Client: The target is [Ribosomal protein bS18]-alanine N-acetyltransferase from Eubacteriales, with this sequence: MRQEHIERLAEIETECFSTPWSDESLAAELSNPLAVFLVALCDGEIAGYVGMTQVIDEGYLANLAVTERFRRRGVAKALLDELICLAKENDLSFITLEVRRSNEVARRLYENFDFDEVGVRPDFYVNPVEDAILMTRIF

The starting nanobody, numbered sequentially like the target, is: QVQLVESGGGLVQSGDSLRLSCTASGRIGRILYMGWYRQAPGKRRELVADIMSGGIARYADSVKGRFTISRDNTKDTVYLQMNSLKPEDTAVYYCNAVFLGEAPDYWGKGTQVTVSS

Predicted structure:
């Protein structure tokens, strides 16, 4: 992720999330040595991104988003493929994430990348209120 | 079998501090995270704070700036420092732990925190 991407990424956050990250939060990640951000470009246009925080050998996937225009074109799979490759290069023991219980598309995608459900966070999300499913991939 | 044992609850006045602790016993090792939930009468159980083994902590908006979660990996213990307590913080506080590679999460029996005005 580079500075030139911040404005577009903030737009994608607003499009994809009920509690989007601000421009300031995204810009702060450029200087965060623990952050891994990958951006997918299609025809010079940002199609999606994935963000992860790495602490020692542990990964926390914060966001995976694909703009509506580029959905169902394999962008999310490509981002996850690359993220998993980097995780292996960095010797991560696991990656963990939360996802809305109702987001069956995302849960199925993560299952296809060997993430397993490991717990529930009651009423974790708002607008609307919903449980989060904890999913973890062990390397 | 794993047991989570909470301690540190009690009755305090508004503005006071309490420190909760929770120790995991019976299995040692790869704890993915430990954390605290709370449930007030007539309300749903809600996340208060959690912390991963690597130290990434998260907080409910209602407690940010007042509560601090920490863990001691050598003792498999998580702590919740609760400052500037309010009557709205009155609840049973439950310890929760998820182990790496384990399907079910684990819950403590809870400890009562009561904040009088």
């Amino acid at each position: 992720m580079r500075q030139e991407h911040i404005e577009r990424l903030a737009e994608i956050e607003t499009e994809c999330f009920s509690t989007p990250w601000s421009d300031e939060s995204l810009a702060a990640e450029l200087s965060n040595p623990l952050a891994v951000f990958l951006v997918a470009l299609c025809d010079g246009e940002i199609a999606g991104y994935v963000g992860m925080t790495q602490v020692i050998d542990e990964g926390y996937l914060a966001n995976l988003a694909v703009t509506e225009r580029f959905r169902r074109r394999g962008v999310a799979k490509a981002l996850l493929d690359e993220l998993i490759c980097l995780a292996k290069e960095n010797d991560l023991s696991f990656i963990t994430l939360e996802v809305r219980r109702s987001n069956e598309v995302a849960r199925r995608l993560y299952e296809n990348f060997d993430f397993d459900e490991v717990g529930v966070r009651p009423d974790f999300y708002v607008n609307p209120v919903e449980d989060a499913i904890l999913m973890t991939r062990i390397f | 079998q794993v047991q989570l044992v909470e301690s540190g609850g009690g009755l305090v006045q508004s503005g006071d501090s309490l420190r909760l602790s929770c120790t995991a016993s019976g299995r040692i090792g790869r704890i993915l995270y430990m954390g605290w939930y709370r449930q007030a009468p007539g309300k749903r159980r809600e996340l208060v704070a959690d912390i991963m083994s690597g130290g990434i902590a998260r907080y409910a908006d209602s407690v940010k700036g007042r509560f601090t979660i920490s863990r001691d990996n050598t003792k498999d213990t998580v702590y919740l420092q609760m400052n500037s307590l309010k009557p709205e913080d009155t609840a049973v506080y439950y310890c929760n732990a998820v182990f790496l590679g384990e399907a079910p999460d684990y819950w403590g029996k809870g400890t009562q925190v009561t904040v009088s005005s």

Consultant: All structures and outcomes here are model predictions, not experimental measurements.

Client: Do the binder swaps Asp50Tyr and Ala103Lys leave binding intact?

Consultant: No, they are predicted to impair it. Asp50 in CDR2 forms a salt bridge with target Arg121, while Ala103 in CDR3 only grazes the target. The variant has no reliable pose, but neutral tyrosine cannot supply that charge pair, a plausible cost.

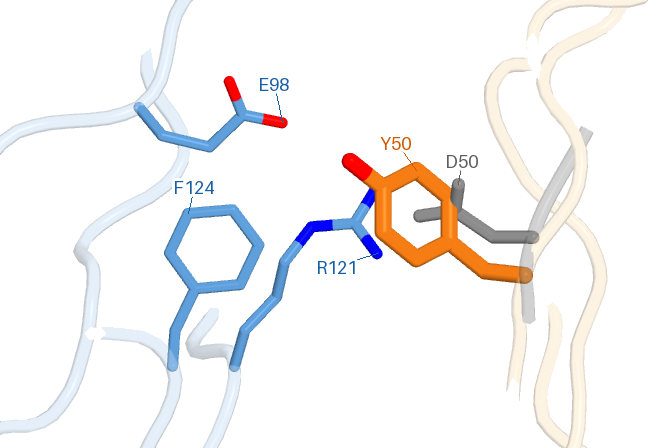
Asp50Tyr near target Glu98, Arg121 and Phe124, with the old side chain gray, the new orange and target residues blue. Only one of the repeated predictions is pictured each time, with dashes for its possible hydrogen bonds; the discussion ignores those that don't recur across predictions.

Client: Do Ile56Asn and Leu100Thr weaken or strengthen binding?

Consultant: They weaken predicted binding. Ile56 in CDR2 rests on target Thr53 and Val55, and Leu100 in CDR3 on target Phe94 and Ile138. Polar replacements probably suit these largely nonpolar surfaces less well, though the new pose is uncertain. The starting design remains the current lead.

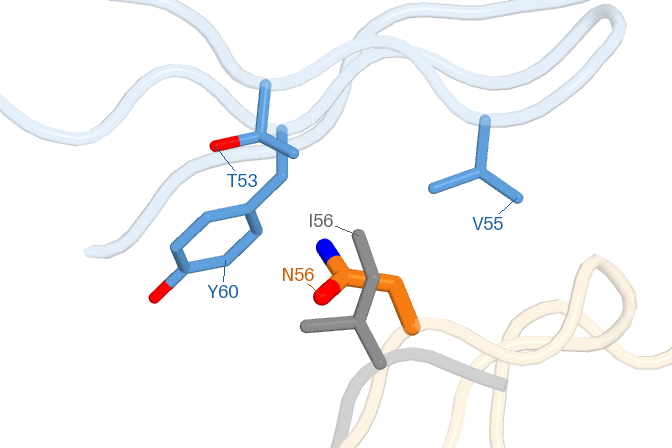
Ile56Asn near target Thr53, Val55 and Tyr60.

Client: I'm considering a variant with Val98Ile, Glu102Ala, Pro104Tyr and Asp105Asn. Does it bind better or worse?

Consultant: Far better in the prediction, so it becomes the current lead. In CDR3, Ile98 shifts from target Leu134 to Val118 and Gly119. Tyr104 lies along target Val118 through Val120, where proline had no steady contact, and Asn105 hydrogen-bonds to that strand's backbone at Val120. Ala102 makes no lasting contact. The loop seems to grip the strand better, though no single swap can take the credit.

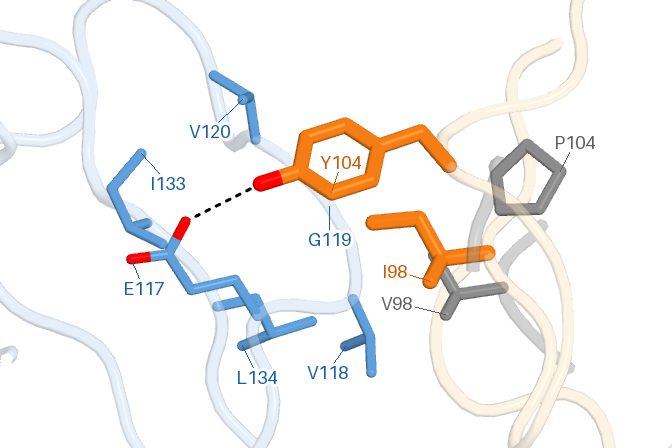
Val98Ile and Pro104Tyr near target Glu117 through Val120 and Leu134.

Client: How would Ala103Ile and Asn105Gln change engagement with the target?

Consultant: They greatly weaken predicted engagement. Gln105 keeps the hydrogen bond to target Val120, but Ile103 loses alanine's light touch on target Val118. Binder Tyr104 also slips off that valine, and framework Arg44 loses its salt bridge with target Asp123. The larger side chains may unsettle the fit.

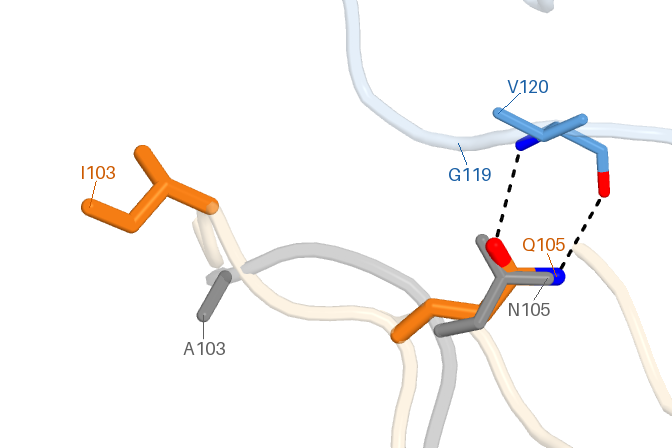
Asn105Gln and Ala103Ile near target Gly119 and Val120.

Client: I'm worried Tyr33Ile, Arg58Glu, Ala103Gly and Asn105Asp might wreck binding. Should I be?

Consultant: Yes, binding is predicted to worsen sharply. Ile33 in CDR1 keeps target Arg121 and adds Leu134, while Gly103 remains peripheral. Glu58 in CDR2 removes a positive charge near target Arg121 but loses a hydrogen bond to the target's Phe124 backbone. Asp105 loses the bond to target Val120. Those losses may outweigh the charge relief.

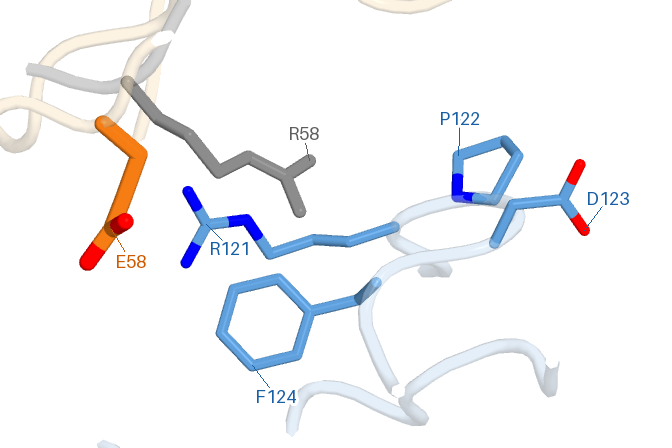
Arg58Glu near target Arg121 through Phe124.

Client: Does binding survive Ile28Val, Met52Phe, Ala103Gly and Tyr104Pro?

Consultant: No, it is predicted to suffer badly, and no dependable pose emerges. Ile28 and Ala103 have little or no contact to lose. However, proline removes the tyrosine covering target Val118 through Val120, and a rigid phenylalanine may fit poorly where flexible Met52 meets target Tyr60 and Leu134.

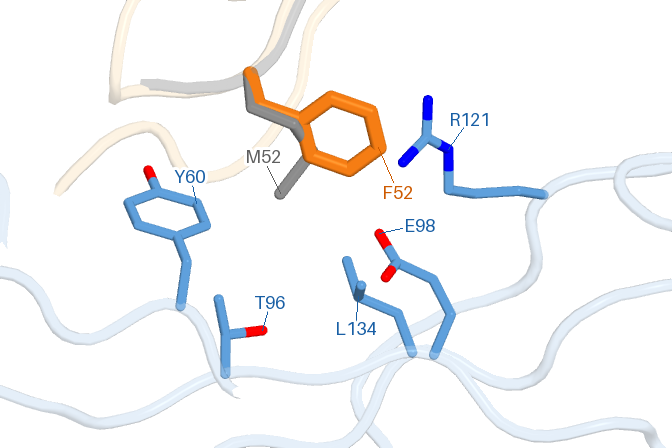
Met52Phe, laid onto the earlier design's pose, near target Tyr60, Thr96 and Leu134.

Client: Do Arg30Trp, Leu32Gln, Met52Tyr and Leu100Met strengthen or weaken binding?

Consultant: They weaken it greatly in the model, leaving the pose unresolved. Tryptophan cannot replace Arg30's salt bridges with target Asp57 and Glu58, and glutamine puts a polar group where Leu32 meets target Phe94, Thr96 and Leu134. The other swaps reshape contacts with target Tyr60 and Ile138, so the blame cannot be assigned.

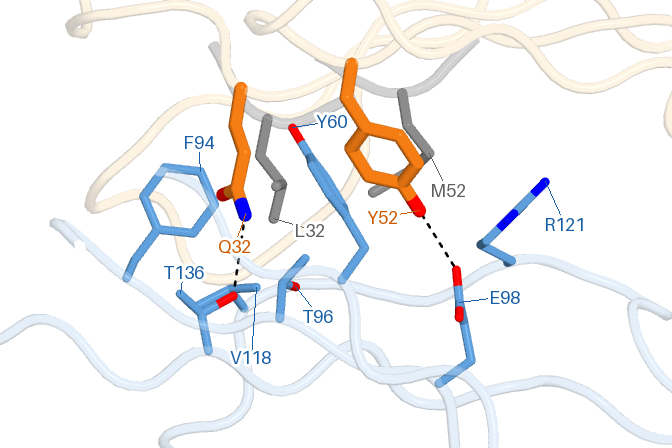
Leu32Gln and Met52Tyr near target Tyr60, Phe94 and Thr96.

Client: Would a variant with Tyr33Leu and Gly101Lys bind better or worse?

Consultant: Better, as predicted, making it the current lead. Leu33 still leans on target Arg121, so a ring seems unnecessary there. Lys101 rests against target Ile138, which glycine only brushed, although binder Leu100 lets go of it. Binder Tyr104 trades some packing for a backbone-to-backbone hydrogen bond with target Val118, which may help anchor the loop.

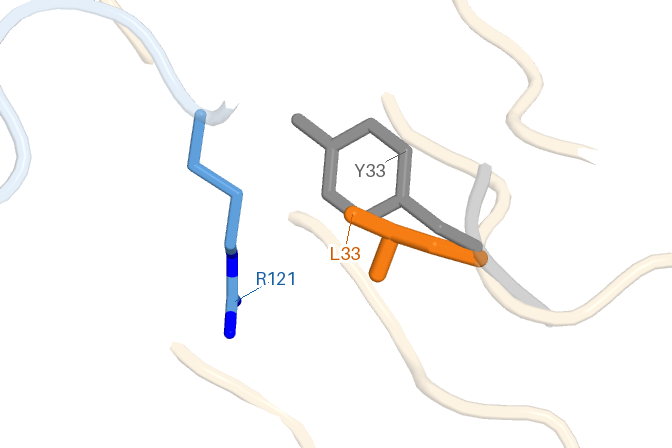
Tyr33Leu beside target Arg121.

Client: What would Arg58Glu and Ala103Asp do to engagement?

Consultant: They strengthen predicted engagement, and both carry into the current lead. Glu58 gives up packing on target Phe124 and only grazes Arg121, but the likely repulsion between arginines is gone. Asp103 stays peripheral, while binder Tyr104 gains packing and a hydrogen bond with target Glu117. Arg58Glu also appears in an earlier losing variant, so its context seems to matter.

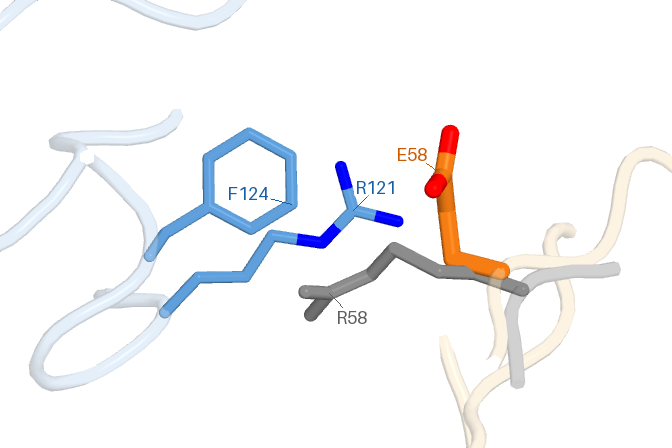
Arg58Glu near target Arg121 and Phe124.

Client: Should I worry about Tyr104Arg and Asn105Asp?

Consultant: Yes, binding is predicted to worsen. Asp105 retains the hydrogen bond to target Val120 this time, but Arg104 merely skims target Val118. Tyrosine's packing along the strand and its hydrogen bonds vanish, the likelier cause.

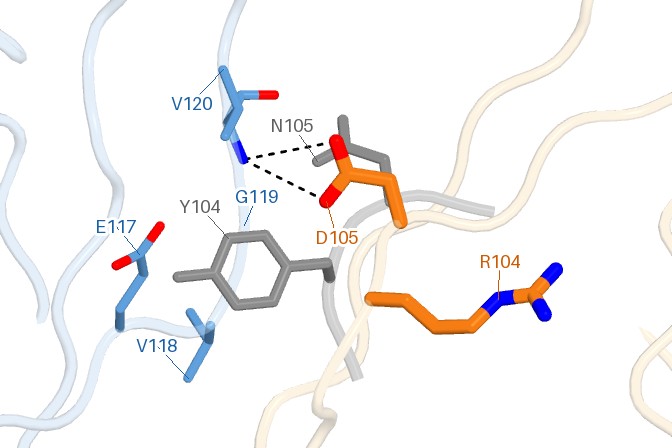
Tyr104Arg and Asn105Asp near target Glu117 through Val120.

Client: Do Ile98Asn and Ala102Tyr leave binding intact?

Consultant: No, the predicted damage is large. Asn98 leaves target Val118 and Gly119 for Leu134, and Tyr102 loses even alanine's faint contact. Binder Tyr104 loses its hydrogen bonds to target Glu117 and Val118, suggesting that its hold depends on nearby loop residues.

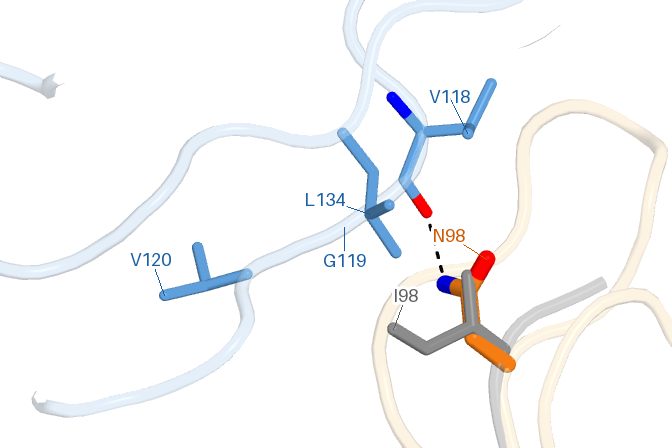
Ile98Asn near target Val118 through Val120 and Leu134.

Client: Do Leu32Phe and Asn105Leu weaken or strengthen binding?

Consultant: They weaken predicted binding severely, with no trustworthy pose. Leu105 has no polar side chain to hydrogen-bond with target Val120, and phenylalanine may be too bulky where Leu32 sits on target Phe94 and Thr96.

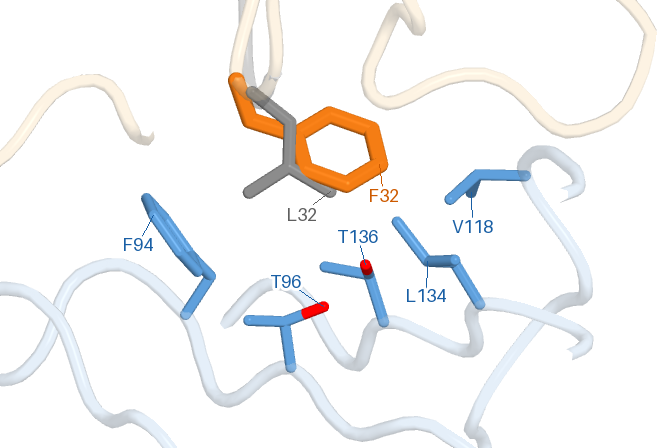
Leu32Phe, laid onto the earlier design's pose, near target Phe94, Thr96 and Leu134.

Client: Does a variant with Ser53Tyr and Ala102Met bind better or worse than the current lead?

Consultant: Worse; predicted binding drops. Ser53 in CDR2 hydrogen-bonds to target Glu58, whereas tyrosine only presses against it. Met102 reaches target Asp116, but nonpolar contact with acidic residues probably makes up poorly for a lost hydrogen bond.

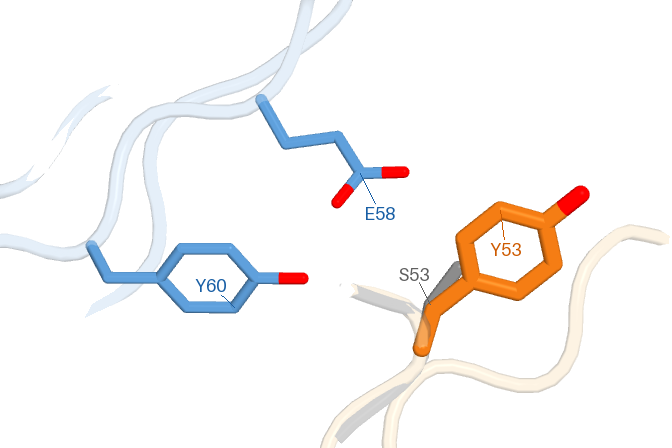
Ser53Tyr near target Glu58 and Tyr60.

Client: How would Leu33Ile and Leu100Gln change engagement?

Consultant: They weaken it greatly in the prediction. Ile33 keeps target Arg121 and adds Leu134, and Gln100 still touches target Phe94 and Ile138. The contacts don't explain the drop, though a polar amide may be costly on that greasy patch.

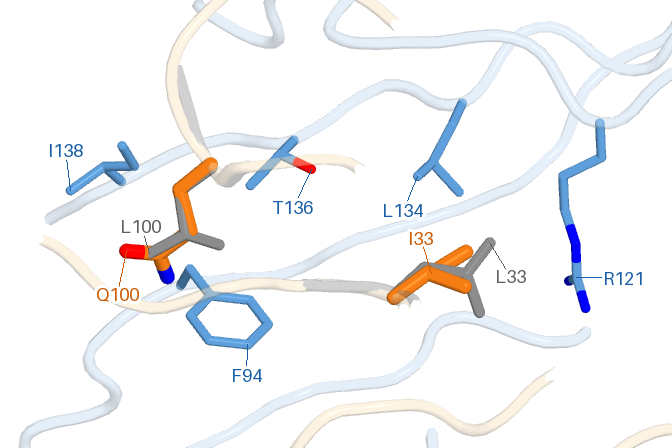
Leu100Gln and Leu33Ile near target Phe94, Arg121, Leu134 and Ile138.

Client: Might Arg30Asn, Leu32Asn, Ile98Ser and Tyr104Trp wreck binding?

Consultant: Yes, a steep decline is predicted, without a credible pose. The variant removes the charge that pairs with target Asp57 and Glu58, makes two packing residues polar, and drops the tyrosine hydroxyl that can bond to target Glu117. Any of these could contribute.

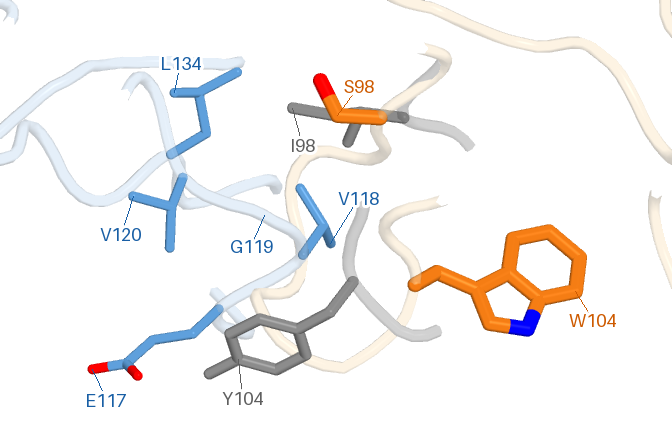
Tyr104Trp and Ile98Ser, laid onto the earlier design's pose, near target Glu117 through Val120.

Client: Is binding preserved with Ser53Phe, Lys101Arg, Tyr104Leu and Asn105His?

Consultant: No, it is expected to fall sharply. Phe53 and His105 replace hydrogen bonds to target Glu58 and Val120 with simple packing, and Leu104 hardly reaches the strand tyrosine covered. Arg101 gains contact with target Ile138, apparently too little to compensate.

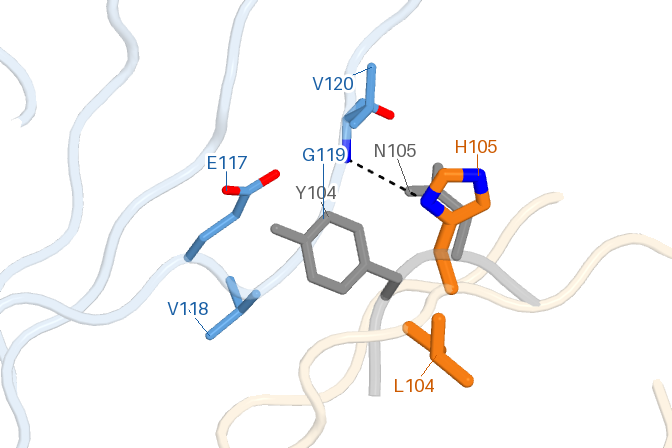
Tyr104Leu and Asn105His near target Glu117 through Val120.

Client: Which design is best overall?

Consultant: The one carrying Tyr33Leu, Arg58Glu, Val98Ile, Gly101Lys, Glu102Ala, Ala103Asp, Pro104Tyr and Asp105Asn. It is predicted to bind far better than the start, with a confidently modelled interface: QVQLVESGGGLVQSGDSLRLSCTASGRIGRILLMGWYRQAPGKRRELVADIMSGGIAEYADSVKGRFTISRDNTKDTVYLQMNSLKPEDTAVYYCNAIFLKADYNYWGKGTQVTVSS

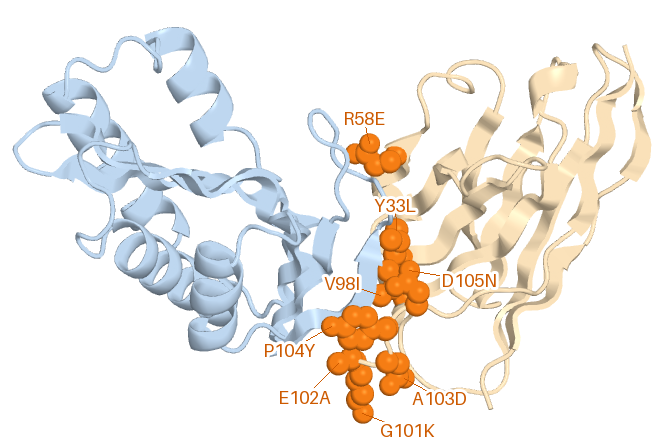
The final complex, target pale blue and binder pale orange, with side chains that differ from the start as orange spheres.

Client: What does this target want from a binder?

Consultant: The predictions favor a CDR3 that grips the target's Glu117 to Val120 strand, using Ile98 for packing, Tyr104 for packing and hydrogen bonds, and Asn105 for a bond to the backbone. They favor binder Leu32 and Leu100 on the patch around target Phe94, Met52 and Ile56 on target Tyr60, and Leu33 against target Arg121.

Around these, the favored design pairs binder Arg30 with target Asp57 and Glu58, Ser53 with target Glu58, Asp50 with target Arg121, and Arg44 with target Asp123, and places no arginine at position 58.

Since the swaps come in groups, the cautions are inferences: avoid polar residues at the aliphatic packing positions, rings at 32, 52 or 53, and swaps that sacrifice salt bridges or Tyr104's hold on the strand.